Engineer: The target is a GAF domain-containing protein from Oikopleura dioica, possibly just one domain of it: MNRSEFYKALVADFVALVGDSSDVISNTANLSSLLFTRLRAEYGESATNWAGFYFRSSPTELKLGPFCGEPACQLLRFNKGVCGAAARDKKTLLVKDVHAFPGHVACDERSNSELVVPLFFKPAGKDPIVIAVLDMDSPKIGGFSECDQEHCEKLVQILQEKCDFQRLLNYYSLDYNSL

The starting minibinder is: SEILAIAEQSDRVFTRYLPRDRMTEAQRNISVVAERLVREMREAGRARGEFRRVVARAAGTARTVIVALQQSGLSEKDPAVQEALAAYDLLRSQ

The predicted pose of the binder on its target:
Amino acid sequence: MNRSEFYKALVADFVALVGDSSDVISNTANLSSLLFTRLRAEYGESATNWAGFYFRSSPTELKLGPFCGEPACQLLRFNKGVCGAAARDKKTLLVKDVHAFPGHVACDERSNSELVVPLFFKPAGKDPIVIAVLDMDSPKIGGFSECDQEHCEKLVQILQEKCDFQRLLNYYSLDYNSL
Amino acid sequence: SEILAIAEQSDRVFTRYLPRDRMTEAQRNISVVAERLVREMREAGRARGEFRRVVARAAGTARTVIVALQQSGLSEKDPAVQEALAAYDLLRSQ
Repeated sequence: MNRSEFYKALVADFVALVGDSSDVISNTANLSSLLFTRLRAEYGESATNWAGFYFRSSPTELKLGPFCGEPACQLLRFNKGVCGAAARDKKTLLVKDVHAFPGHVACDERSNSELVVPLFFKPAGKDPIVIAVLDMDSPKIGGFSECDQEHCEKLVQILQEKCDFQRLLNYYSLDYNSL
Repeated sequence: SEILAIAEQSDRVFTRYLPRDRMTEAQRNISVVAERLVREMREAGRARGEFRRVVARAAGTARTVIVALQQSGLSEKDPAVQEALAAYDLLRSQ
């Protein structure tokens, strides 16, 4: 299947699964499952070795959320790694070779490329803050491209529109004004 | 083929029990995925190459339909849920 056609179908699946749910845990868990299982079913097990989320747990830290793949680092800091950099710099990072990325933190030594997409929470009348990242790893160099980035950003937009991120802030006892 | 037969049965069942003009937005989104399932089963039933990949794709789609229908409040006894389960069971058995 063409990569763009694959993602259009996956977006439709995700929209159907989300339905009216605003639950962050359920929606991020199902998206992790869709990305991990559907990429591997269509393109082989080397398409991805990890797909999941990290949630903002402090002004400068991310904690492990729902995911598919091998066990991962439970705590990531904004000053290290691709996930930290994406959250700190508030932008998607498409990393062709993680070994060439300054300050890379290897939670799984088999990962050679990475795509990280930040999620934003924007309360009414307030500036957006980074609330989470979507993180995808591949054992291939250049395992993700601009097509993956574009469609993962669309999937993240759906989460941003549907999920109750205020409850996530409450779970970690975070004050919006401290972020 | 057996896959083609169930594709046509699924088309009839989903058309009857998931009509787009009377559904909530959530149910209309499910109907879009259910229509794709029927097309994927037709493709699988006619496949000459890459049969395993096409069947795996359709099985994944069927899994989404099952879960989304049940989350929308339909019971296991609903004809649309029963049809999606039957399609999934057949596709998985390939």

Analyst: All structures and binding effects here are computed, and would need experiments to confirm them.

Engineer: What does R36F/R53Q do to the binder?

Analyst: R36, in helix 2, forms a salt bridge with target D13, rests against target A9 and hydrogen-bonds to its backbone. R53, in helix 3, lies against target E42 and bonds to its backbone. The mutant shows a large predicted loss, with no reliable placement on the target. Removing two positive charges beside acidic residues may be responsible.

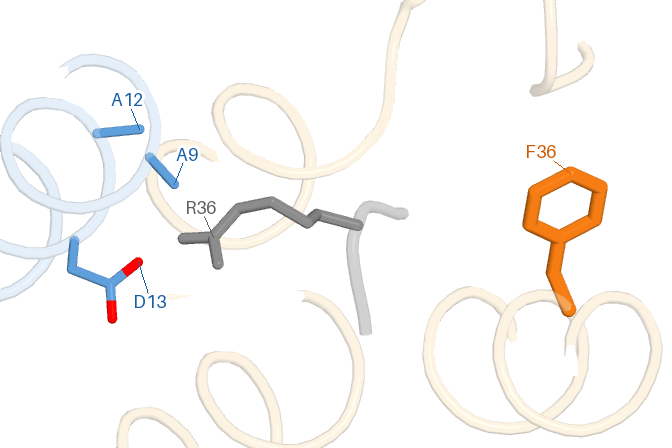
R36F overlaid on the parent's pose near target A9, A12 and D13, with the old side chain gray, the new one orange and target residues blue. Throughout, dashed lines are the polar contacts of just the one model drawn; the discussion ignores those that don't recur across predictions.

Engineer: And A26R/L85K?

Analyst: A26, in helix 2, only grazes target G19 and D20, while L85, in helix 4, has no lasting contact. Predicted binding is improved, and this becomes the parent. R26 reaches target D20 and forms a salt bridge, a plausible source of the gain. K85 stays off the target, but its contribution cannot be separated.

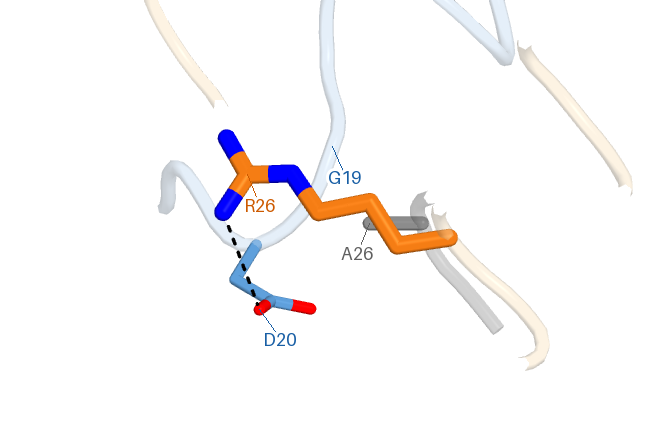
A26R beside target G19 and D20.

Engineer: What about R26I/T61I?

Analyst: R26 holds that new salt bridge, and T61, in helix 3, brushes target D13 and R38. This mutant is expected to be a much weaker binder, and its docking is uncertain. Isoleucine cannot pair with a carboxylate, and may also suit the charged surroundings of position 61 poorly.

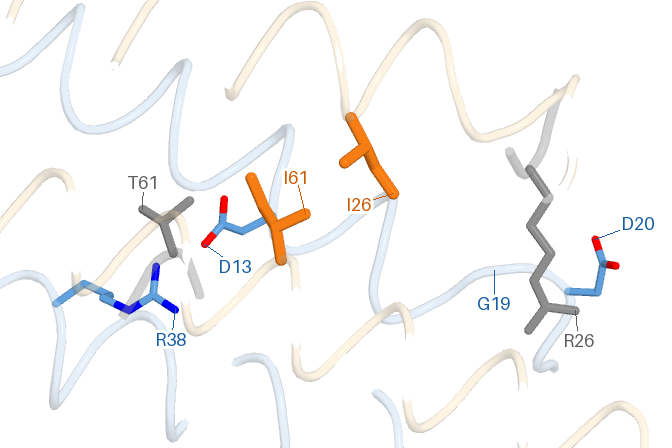
R26I/T61I overlaid on the parent's pose, with target D13, G19, D20 and R38.

Engineer: How does N29A/T64V fare?

Analyst: N29, in helix 2, leans on target V15. T64, in helix 3, hydrogen-bonds to target D13 and R38 and sits against D13 and L17. The mutant comes out far behind in the prediction. A29 hardly reaches target V15 and A16, while V64 keeps the packing without the hydrogen bonds. Valine is shaped like threonine, so the missing hydroxyl probably matters, alongside the shortened side chain at 29.

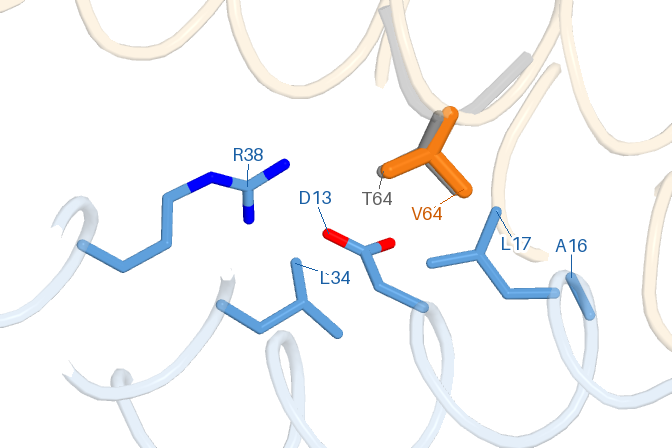
T64V among target D13, A16, L17, L34 and R38.

Engineer: What happens with R26L/R36Q?

Analyst: These arginines pair with target D20 and D13, respectively. Predicted binding is sharply reduced, and no dependable binding mode emerges. Neither replacement is charged, so losing both salt bridges together is a likely cause.

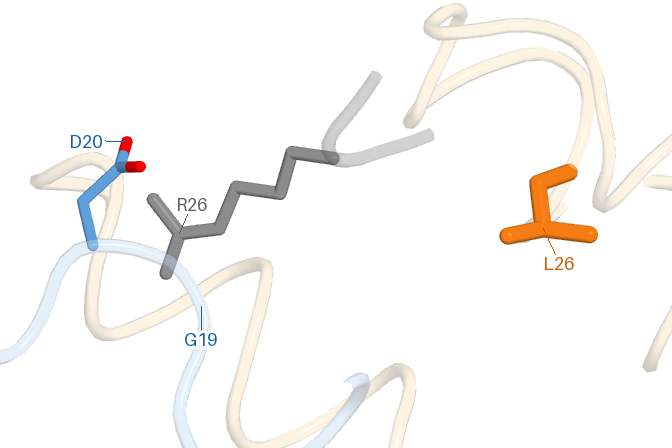
R26L overlaid on the parent's pose, near target G19 and D20.

Engineer: And V54K/E76P?

Analyst: Neither V54, in helix 3, nor E76, in a loop, touches the target consistently. The result is a predicted gain, and both swaps carry forward. The new residues also stay off the target, so contacts don't explain it. Proline might stiffen the loop, but that is conjecture.

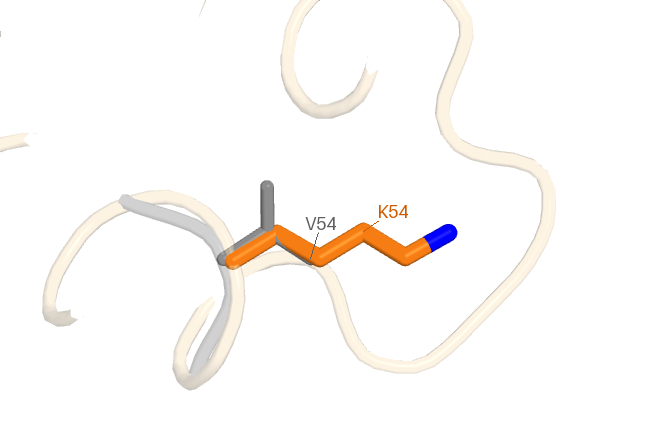
Close-up of V54K, with no target residue near enough to draw.

Engineer: What does R26I/R57Y do?

Analyst: In this parent, R26 lies against target G19 and pairs with D20. R57, in helix 3, rests on target M1 and forms a salt bridge with E42. The mutant falls far behind in the prediction, without a trustworthy pose. It gives up charge pairs on both contacting helices, which may leave the binder poorly anchored.

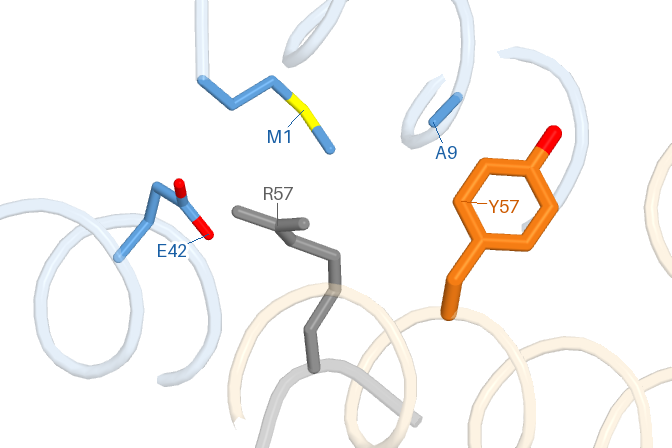
R57Y overlaid on the parent's pose, with target M1, A9 and E42.

Engineer: How about L18F/M41L?

Analyst: L18 is in a loop and M41 in helix 2, both without regular target contact. This one is expected to be a stronger binder and becomes the parent. Neither new residue engages the target, and R26 even stops packing against target G19. The contacts offer no explanation, though the binder's own packing might benefit.

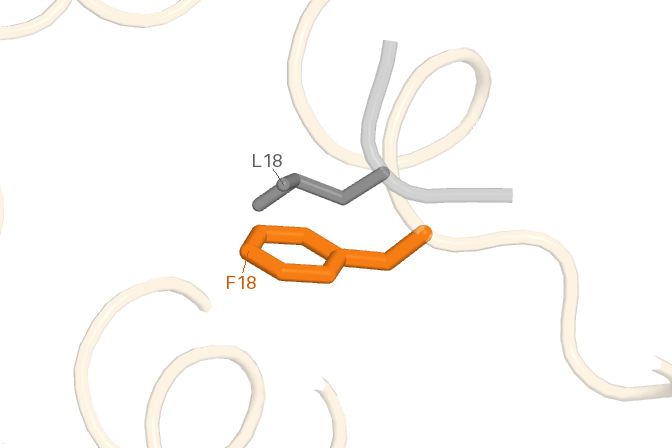
Close-up of L18F, with no target residue near enough to draw.

Engineer: What comes of G60W/Q71S?

Analyst: Both are in helix 3. The backbone of G60 hydrogen-bonds to target R38, and Q71 bonds to the backbone of target L17. There is a large predicted loss. W60 keeps its backbone bond and adds packing on target T37 and R38, but S71 loses contact and T64 loses its bond to target D13. Serine is probably too short, and tryptophan may shift the helix.

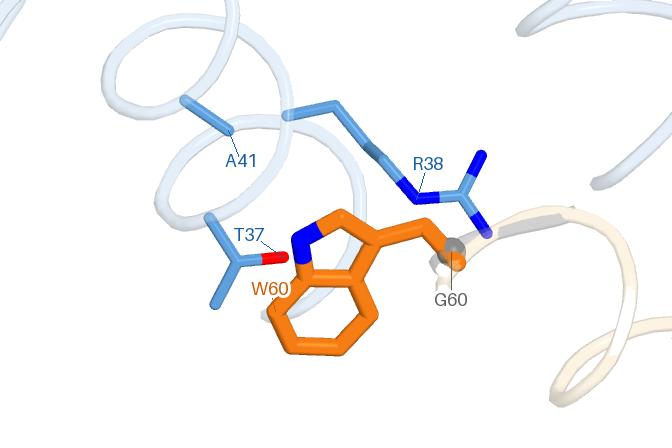
G60W beside target T37, R38 and A41.

Engineer: And R36K/R53H?

Analyst: R36 engages target A9 and D13, though it also sits near the like charge of target R38. R53 packs and hydrogen-bonds at target E42. Predicted binding is reduced. K36 keeps the salt bridge and backbone bond and is clear of R38, but no longer packs on A9. H53 touches E42 without the hydrogen bond. Preserving the charge at 36 is apparently not enough for this pair.

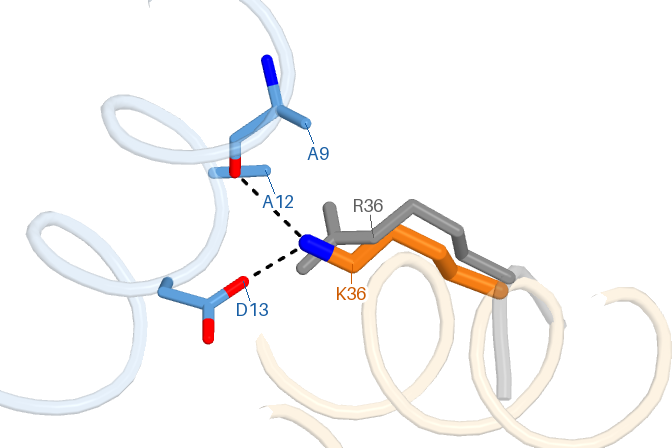
R36K near target A9, A12 and D13.

Engineer: What about I30Q/T64I?

Analyst: I30, in helix 2, skims target A16, while T64 bonds to target D13 and R38 and touches L17. The mutant is expected to bind much more weakly. Q30 still only skims A16, and I64 retains just its packing on D13. Binder V33 and R53 also lose packing on target A12 and E42, respectively. As with valine, the absent hydroxyl is a suspect, and the extra bulk may unsettle neighboring contacts.

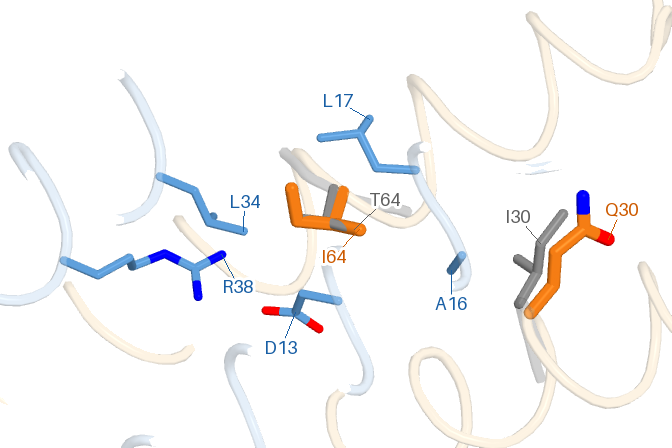
T64I/I30Q with target D13, A16, L17, L34 and R38.

Engineer: How does G60Q/T64D do?

Analyst: G60 and T64 both hydrogen-bond to target R38, and T64 also to D13. The predicted loss is large, with no well-defined complex. Aspartate could attract R38 but may repel D13, and glutamine adds bulk where the backbone approaches the target closely.

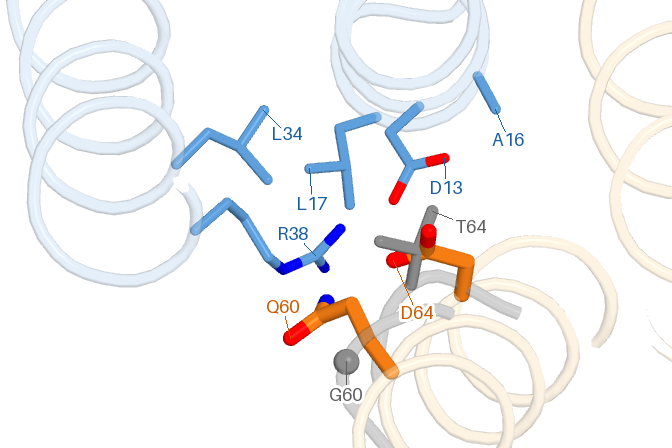
T64D/G60Q overlaid on the parent's pose, with target D13, A16, L17, L34 and R38.

Engineer: And R36K/A68Q?

Analyst: R36 contacts target A9 and D13, and A68, in helix 3, nestles against target A16. The pair comes out far behind in the prediction, with its placement unresolved. R36K kept a pose when paired with R53H, so suspicion falls on glutamine crowding A16, though that swap is not isolated.

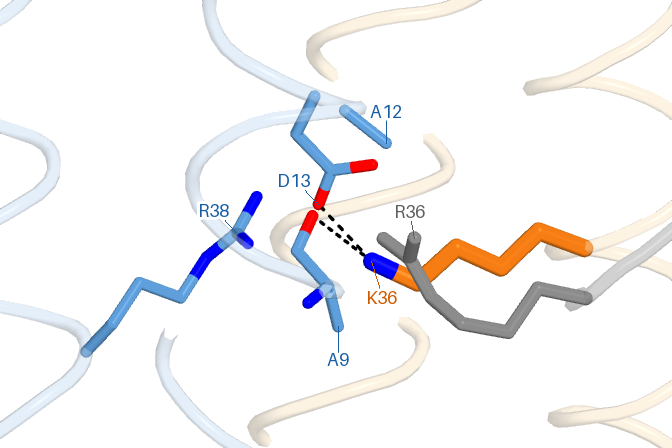
R36K with target A9, A12, D13 and R38.

Engineer: What happens with R26Y/N29H?

Analyst: R26 pairs with target D20, and N29 touches target V15. Predicted binding is greatly reduced, and the binder finds no convincing position. Tyrosine cannot replace the salt bridge, and two new rings on one helix face may fit badly.

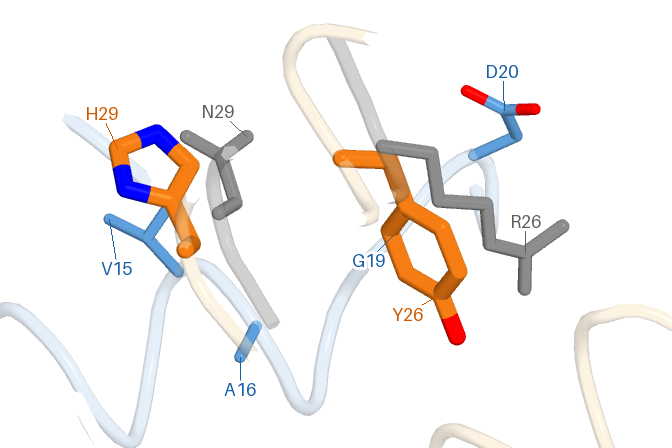
N29H/R26Y near target V15, A16, G19 and D20.

Engineer: How about R36I/R53K?

Analyst: R36 bonds to target A9 and D13, and R53 to the backbone of target E42. This mutant is expected to be a weaker binder. K53 preserves both the packing and the bond, whereas I36 merely brushes target A9 and A12. That points toward the lost polar contacts at 36, although the complex can evidently still be modelled without them.

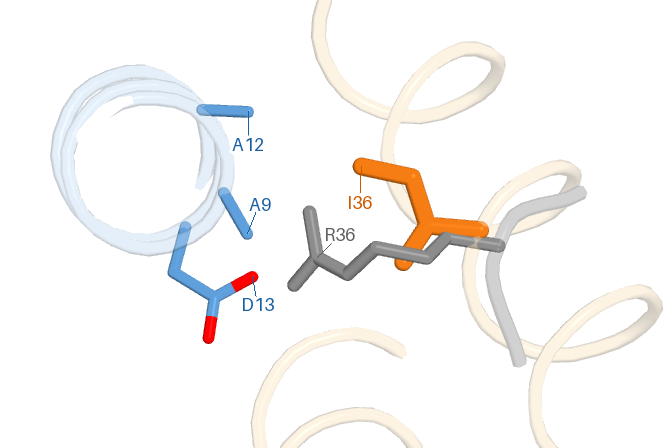
R36I near target A9, A12 and D13.

Engineer: And R36K/T61F?

Analyst: R36 has its contacts with target A9 and D13, and T61 lightly touches target D13 and R38. The mutant brings a large predicted loss and no credible docking. Since lysine at 36 can keep the salt bridge, the bulky ring at 61 may be the bigger problem, consistent with the mutant carrying T61I.

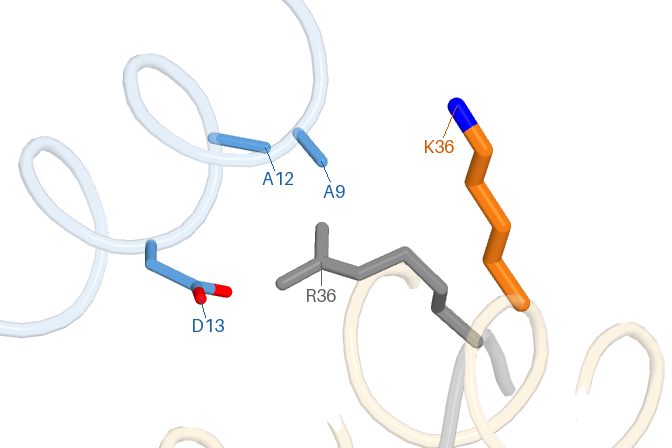
R36K beside target A9, A12 and D13.

Engineer: What does N29H/A56G do?

Analyst: N29 rests on target V15, and A56, in helix 3, just reaches target A41. It comes out behind in the prediction. H29 still packs on V15, while G56 loses its faint contact and may loosen the helix. The pose survives with histidine here, suggesting that R26Y contributed to the earlier, larger loss.

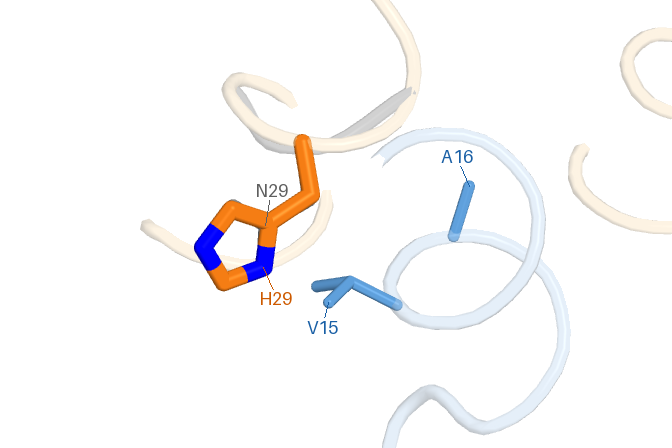
N29H beside target V15 and A16.

Engineer: Which design is best overall?

Analyst: The one carrying L18F/A26R/M41L/V54K/E76P/L85K. It shows a large predicted gain over the start and a confidently modelled interface, although only R26 among the new residues touches the target.

Its sequence is: SEILAIAEQSDRVFTRYFPRDRMTERQRNISVVAERLVRELREAGRARGEFRRKVARAAGTARTVIVALQQSGLSPKDPAVQEAKAAYDLLRSQ

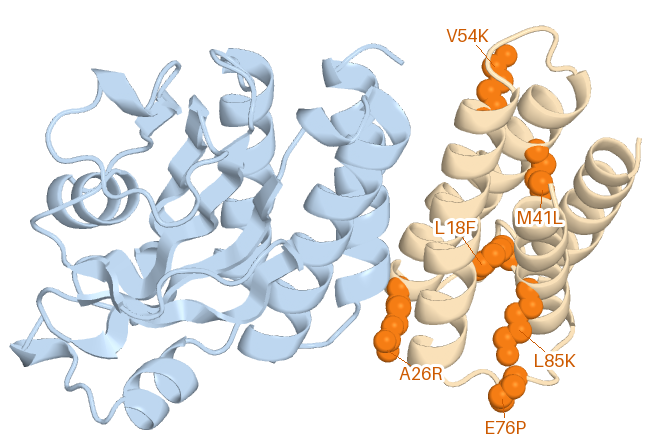
The final complex, with the target pale blue, the binder pale orange and side chains that differ from the start as orange spheres.

Engineer: So what does this target want from a binder?

Analyst: The predictions favor arginines at binder positions 26, 36 and 57, facing target D20, D13 and E42. Position 53 suits a long hydrogen-bond donor, with arginine or lysine reaching the backbone of target E42. Threonine at 64 links target D13 and R38, and glutamine at 71 reaches the backbone of target L17. Modest side chains supply the packing: binder N29 on target V15, V33 on target A12 and D13, V67 on target L17, and A68 on target A16.

They disfavor removing those positive charges, putting a hydrophobic or acidic residue at 64, and adding bulk at 60, 61 or 68. Every swap came with a partner, so these preferences for individual positions remain inferences.